# Mutating a minibinder against a HicB family antitoxin

The target is a HicB family antitoxin from a type II toxin-antitoxin system of Actinomycetota, possibly a single domain of the protein. The binder is a helical minibinder of 79 residues.

Target sequence: MFDVVIVAESEGGYSVFVPELPSVATQGETIEEARTNAQEAIEGYLEVMHEDGLPIPSVHRDRVAVHAA

Starting binder sequence: SKEKKVLRQIDIFLERIADEADPEKLEEIKKIIEKAVKEKDIDILDSEKFQFLIENISDDAEIRQELKIQIKVLKRALQ

Modelled complex:
Amino acid sequence: MFDVVIVAESEGGYSVFVPELPSVATQGETIEEARTNAQEAIEGYLEVMHEDGLPIPSVHRDRVAVHAA
Amino acid sequence: SKEKKVLRQIDIFLERIADEADPEKLEEIKKIIEKAVKEKDIDILDSEKFQFLIENISDDAEIRQELKIQIKVLKRALQ
């Protein structure tokens, strides 16, 4: 299970960031396409990590309270 | 195709790290990867020239390591 951050772009489409795997980068025209592309990209990356014996990095997740205007 | 999808993924990553990379080496890396995919030439990715570019793309060791992993993903897609 990996976190994905999907960001809507002002010119259209969606960019995908994977905090646990910073070099995994992809896009999609819809959120569903972006999610599918992210899964494929993560799976390919993990296959290389597994072959190389590299540990999957951990990320710290947090939320902060902000004062809305 | 798998290799074209991986090529696109690497292109996006390179755009995201461009501010921390040598611009001439970054451009050369993009050209070599594109040629490898277009010509199905996995051996060019093991060339001394390409390895020099990858090893000297950035002062940031994490960027260099991440790019090396992505190149291995591309090589698997080309096999």

On one side of the target site, strand residues Val16, Phe17, Thr26 and Gln27 adjoin a loop carrying Ser23 and Ala25. On the other, a target helix presents Ala41, Gly44, Tyr45 and Val48, a largely nonpolar patch bordered by acidic Glu40, Glu47, Glu51 and Asp52. Binder helix 1 lies mainly against the strands and loop, while binder helix 5 follows the target helix and also reaches Ser23.

Every verdict on binding here, like every structure, comes from computation rather than measurement. Each mutant is made from and compared with the current lead, initially the starting binder.

## F13W

Phe13, in binder helix 1, rests against target Ser23. With tryptophan there, the binder is more likely to bind, by the model. Trp13 touches the same serine, so the larger ring may simply cover the loop better. This mutant becomes the current lead.

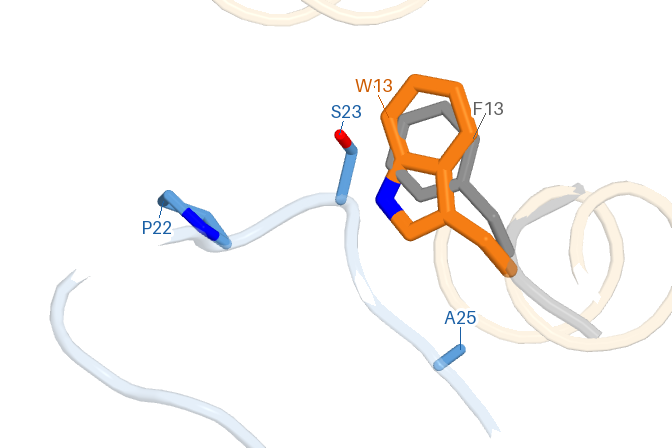
F13W, with the old side chain in gray, the new one in orange, and target Pro22, Ser23 and Ala25 in blue. Here and below, any dashes link polar atoms that lie close in one sampled model; the text goes by what most predictions agree on, which may be fewer bonds.

## I69T

Ile69, in binder helix 5, lies against target Tyr45. Changing it to threonine is expected to hurt badly. Thr69 still reaches the tyrosine, but a smaller side chain bearing a hydroxyl probably suits this nonpolar surface poorly. Ile69 stays.

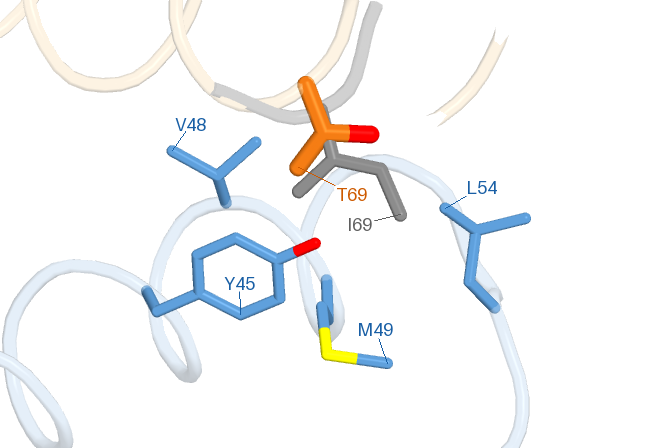
I69T beside target Tyr45, Val48, Met49 and Leu54.

## V73I

Val73, also in binder helix 5, sits over target Gly44 and Val48. Isoleucine leaves the predicted chance of binding about the same. Its extra carbon brings contact with target Tyr45 but no apparent benefit, and the lead keeps valine.

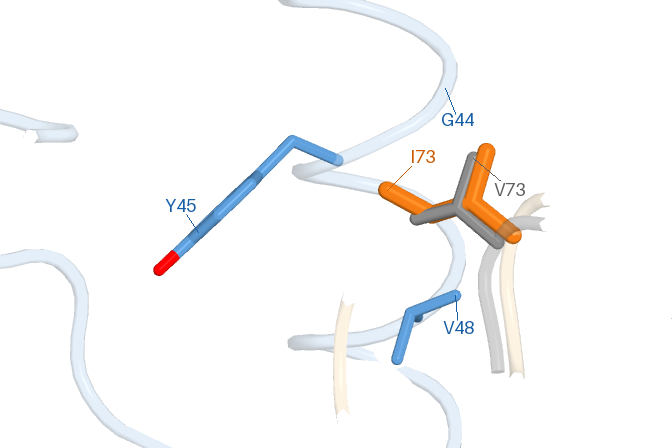
V73I with target Gly44, Tyr45 and Val48.

## K5S

Lys5, in binder helix 1, forms a salt bridge with target Glu40. By the model, the serine mutant is far less likely to bind. Short, neutral Ser5 makes no lasting contact, which suggests that this particular lead depends on the charge pair. The mutation is dropped.

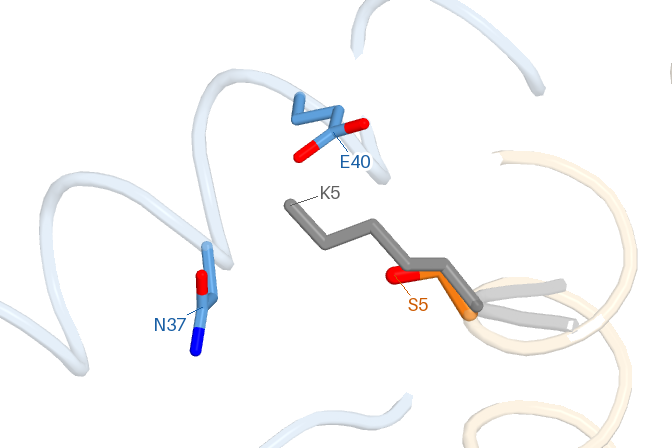
K5S near target Asn37 and Glu40.

## K5R/R16Q

Arginine replaces binder Lys5, the partner of target Glu40. Glutamine replaces Arg16, farther along binder helix 1, which hydrogen-bonds to the backbone of target Val16 and lies across target Phe17 and Ala25. Together they are expected to hurt greatly. The mutant cannot be placed reliably on the target, so contacts offer no explanation, and neither mutation can be blamed alone.

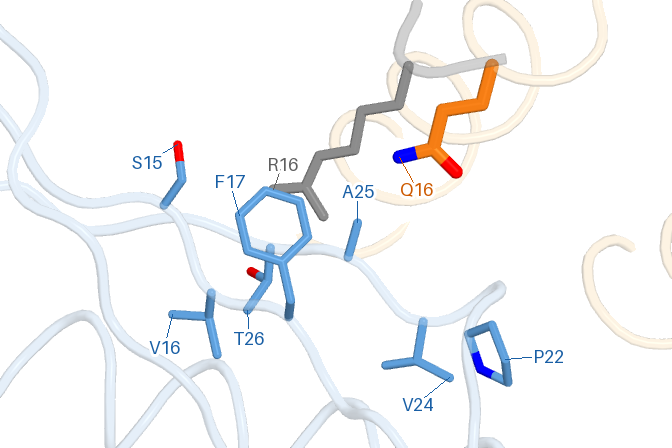
R16Q near target Val16, Phe17 and Ala25.

## R16L/Q70L

Leucine replaces both binder Arg16, with its hold on the target strand, and Gln70 of helix 5, which hydrogen-bonds to the backbone and side chain of target Ser23. Binding becomes much less likely in the model. Leu16 touches target Phe17 and Leu70 touches target Tyr45, while binder Gln9 loses contact with target Ala41. Nonpolar contact seems a poor exchange for the hydrogen bonds.

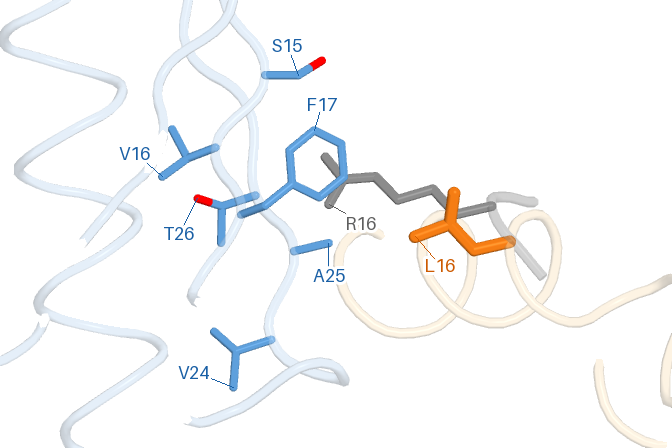
R16L from the double mutant, with target Val16, Phe17 and Ala25.

## Q9D

Gln9, in binder helix 1, leans on target Ala41. Aspartate here is expected to hurt the current lead severely, and no dependable bound arrangement emerges. Contacts therefore cannot explain the result. The lead still carries only F13W.

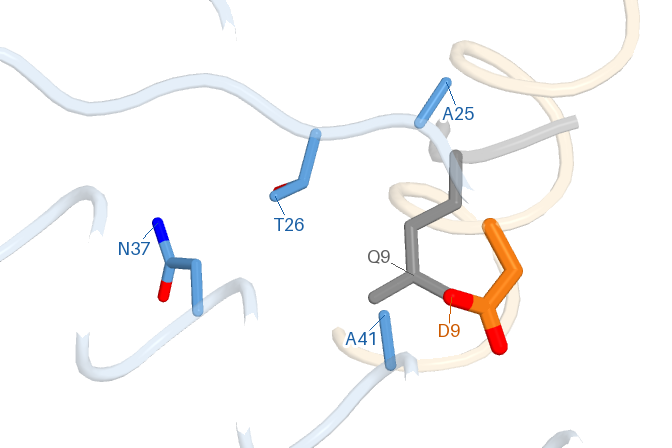
Q9D overlaid on the earlier design's pose, with target Ala25, Thr26, Asn37 and Ala41.

## R16L

Here leucine alone replaces binder Arg16, which meets target Val16, Phe17 and Ala25. The model finds this mutant less likely to bind. Leu16 only grazes Ala25, and its side chain cannot hydrogen-bond to the target backbone, a plausible source of the loss. The steeper fall of R16L/Q70L suggests that Q70L adds its own cost.

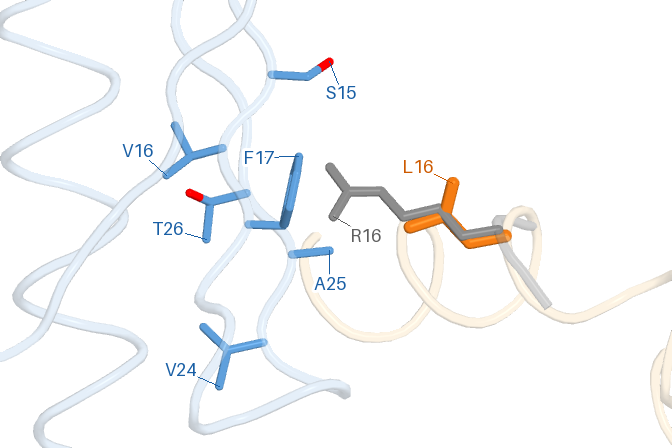
R16L as a single mutation, with target Val16, Phe17 and Ala25.

## R76E

Arg76, in binder helix 5, forms salt bridges with target Glu47 and Glu51 and touches target Val48. Reversing its charge is expected to hurt. Glu76 sits close to those same glutamates, so attraction probably gives way to repulsion. Arginine stays.

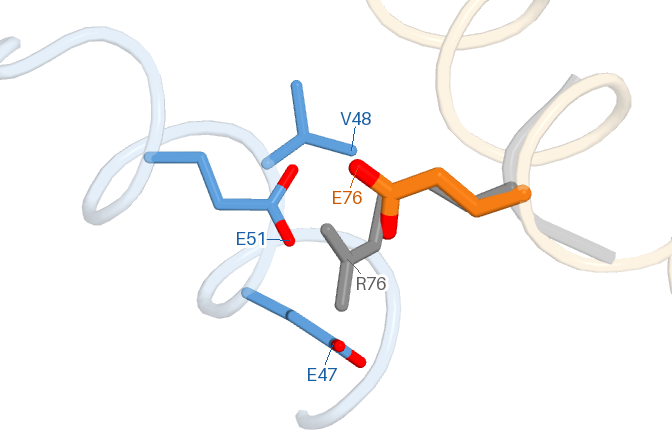
R76E facing target Glu47, Val48 and Glu51.

## V73Y

Tyrosine takes the place of binder Val73 over target Gly44 and Val48. This mutant is far less likely to bind, by the model. Tyr73 retains only the Gly44 contact, and binder Gln9 shifts from target Ala41 to Ala25. The ring may be too bulky for the gap between the helices, disturbing how the binder sits.

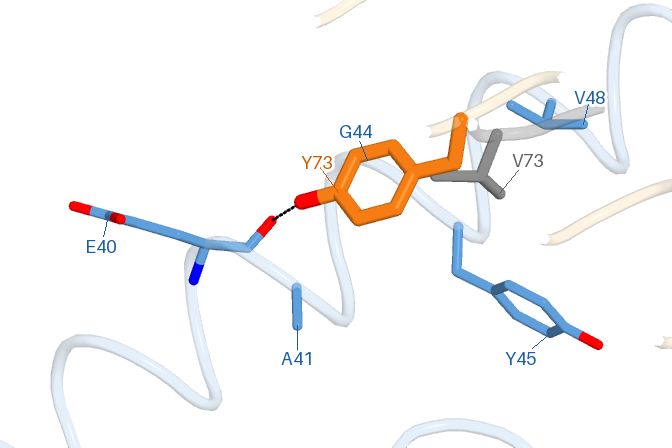
V73Y against target Ala41, Gly44, Tyr45 and Val48.

## E66D

Glu66, in binder helix 5, hydrogen-bonds to target Ser23 and Tyr45. Shortening it to aspartate is expected to make little difference. Asp66 still touches Ser23 and bonds to Tyr45, so its missing hydrogen bond to the serine appears dispensable. The lead keeps glutamate.

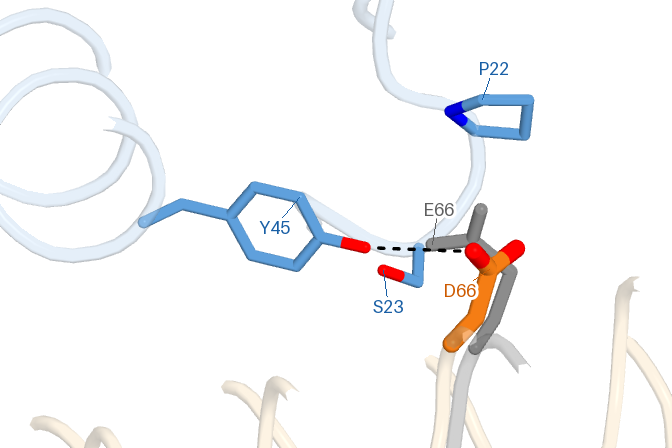
E66D with target Pro22, Ser23 and Tyr45.

## Q70Y/V73F

Aromatic rings replace binder Gln70, which bonds to target Ser23, and binder Val73, which covers target Gly44 and Val48. The modelled likelihood of binding drops sharply, and the mutant's position on the target is uncertain. Crowding would be consistent with V73Y, but there are no trustworthy contacts to confirm it.

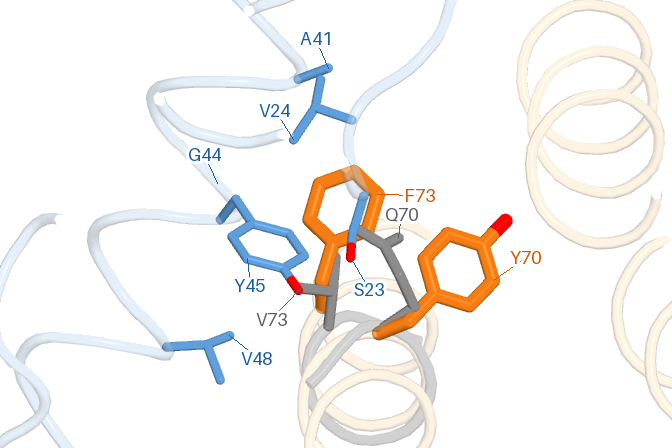
Q70Y/V73F with target Ser23, Gly44, Tyr45 and Val48.

## R16T/V73D

Binder Arg16, bonded to the backbone of target Val16, becomes threonine, and binder Val73, on target Gly44 and Val48, becomes aspartate. The pair is expected to do substantial harm. The model settles on no convincing complex. Lost reach at position 16 or a charge against the nonpolar patch could each contribute.

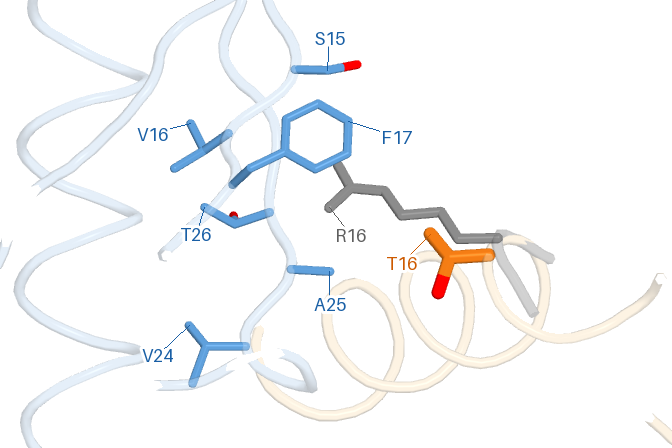
R16T overlaid on the earlier design's pose, near target Val16, Phe17 and Ala25.

## Q70L

Binder Gln70, hydrogen-bonded to target Ser23, now becomes leucine with Arg16 intact. By the model, binding is less likely. Leu70 touches target Ser23 and Tyr45 but lacks an amide to bond with the serine, which probably accounts for the decline.

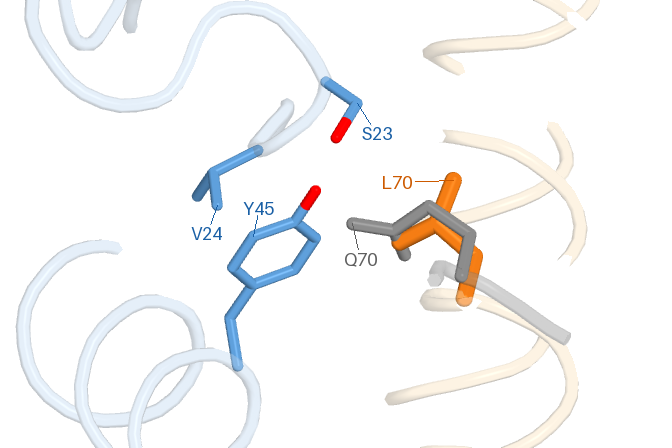
Q70L beside target Ser23, Val24 and Tyr45.

## R16E

Glutamate replaces binder Arg16 opposite target Val16, Phe17 and Ala25. This mutation is expected to hurt. Glu16 keeps only the Phe17 contact. Like leucine, a carboxylate cannot donate a hydrogen bond, supporting the idea that arginine's long reach to the target backbone matters. The lead is unchanged.

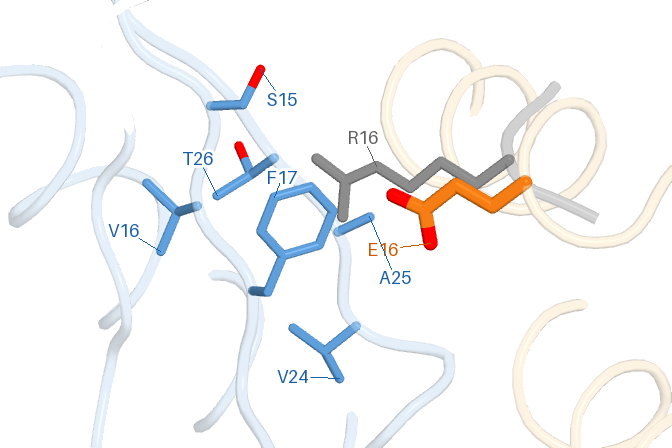
R16E near target Val16, Phe17 and Ala25.

## Q70N

Binder Gln70, the partner of target Ser23, is shortened by one carbon to asparagine. The change is expected to help. Asn70 hydrogen-bonds to Ser23 and also rests on target Tyr45, while binder Gln9 gains contact with target Ala25. Leucine reaches Tyr45 too, so the advantage may lie in doing so while remaining bonded to the serine. The current lead is now F13W/Q70N.

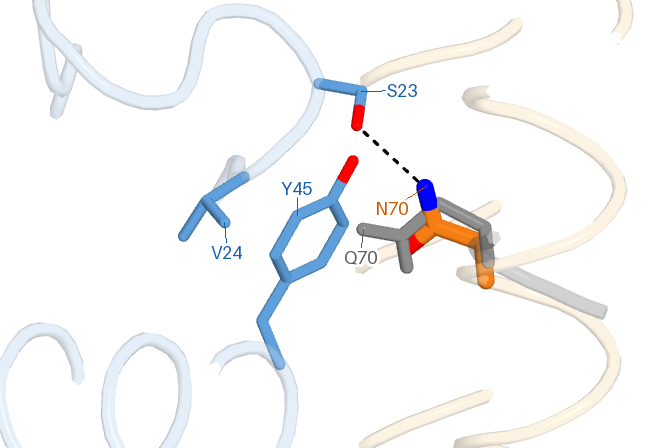
Q70N beside target Ser23, Val24 and Tyr45.

## Q9D/A21L

Binder Gln9, now touching target Ala25 and Ala41, becomes aspartate. Ala21, in a binder loop with no persistent target contact, becomes leucine. This mutant is more likely to bind, by the model, and both mutations join the current lead.

Asp9 lies against target Ala25 and Thr26, hydrogen-bonding to the latter. Binder Arg8 moves its hydrogen bond from target Gln27 to Thr26, and binder Lys5 gains one with target Asn37. Meanwhile, binder Arg16 loses contact with target Ala25, and binder Val73 with target Gly44. Leu21 still makes no regular contact.

Q9D alone is strongly disfavored in the earlier lead, so its effect appears to depend on context. Asn70, Leu21 or both may make the difference, and neither new mutation can claim the gain alone.

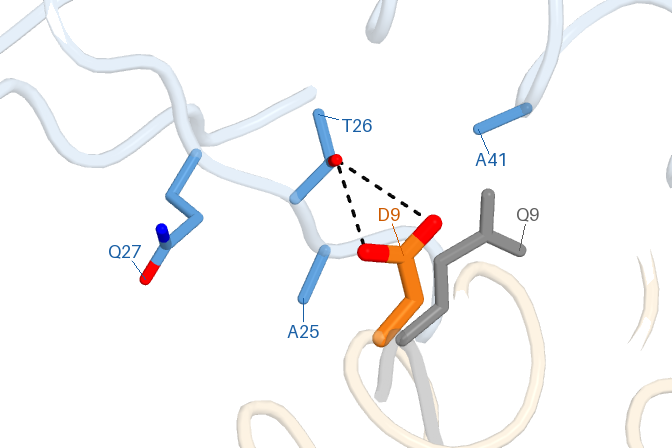
Q9D with target Ala25, Thr26, Gln27 and Ala41.

## K5T

Binder Lys5, which now engages target Asn37 and Glu40, becomes threonine. The mutant is about as likely to bind as the lead, by the model, although Thr5 holds no stable contact. Given the heavy predicted cost of K5S, the new bonds around target Thr26 may have made lysine less necessary, though threonine and serine could also behave differently. Lys5 is retained.

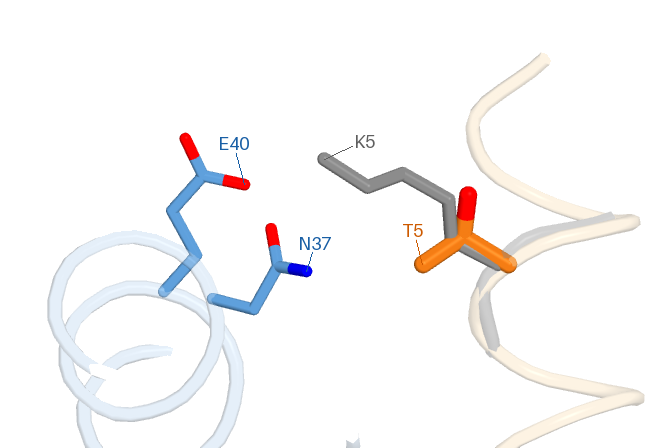
K5T near target Asn37 and Glu40.

## The resulting binder and what the target wants

The best design is Q9D/F13W/A21L/Q70N. By the model, it is far more likely to bind than the starting binder, and its interface is predicted with confidence.

Final binder sequence: SKEKKVLRDIDIWLERIADELDPEKLEEIKKIIEKAVKEKDIDILDSEKFQFLIENISDDAEIRQELKINIKVLKRALQ

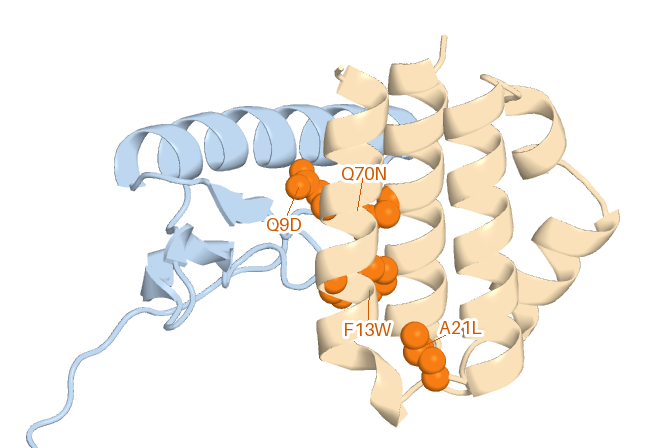
The whole final complex, with the target in pale blue, the binder in pale orange and the mutated side chains as orange spheres.

Along binder helix 1, the predictions favor arginine at position 16, reaching the backbone of target Val16, and tryptophan at 13, over target Ser23. Binder Arg8, Asp9 and Ile12 cover target Ala25 through Gln27, although Arg8 and Ile12 are untested and Asp9 is favored only alongside Leu21 and Asn70. Binder Lys5 pairs with target Glu40, but threonine is tolerated there in the final design.

Along binder helix 5, they favor nonpolar isoleucine at 69 and compact valine or isoleucine at 73, against the patch around target Tyr45 and Val48. Position 70 does best with a short amide that bonds to target Ser23, and 66 accepts either acidic residue. Positive charge suits the target's acidic rim, where binder Arg76 meets target Glu47 and Glu51, and the untested binder Lys72 meets target Asp52.

The predictions argue against replacing binder Arg16, putting threonine at 69 or leucine at 70, crowding 73 with an aromatic ring, or placing negative charge at 76.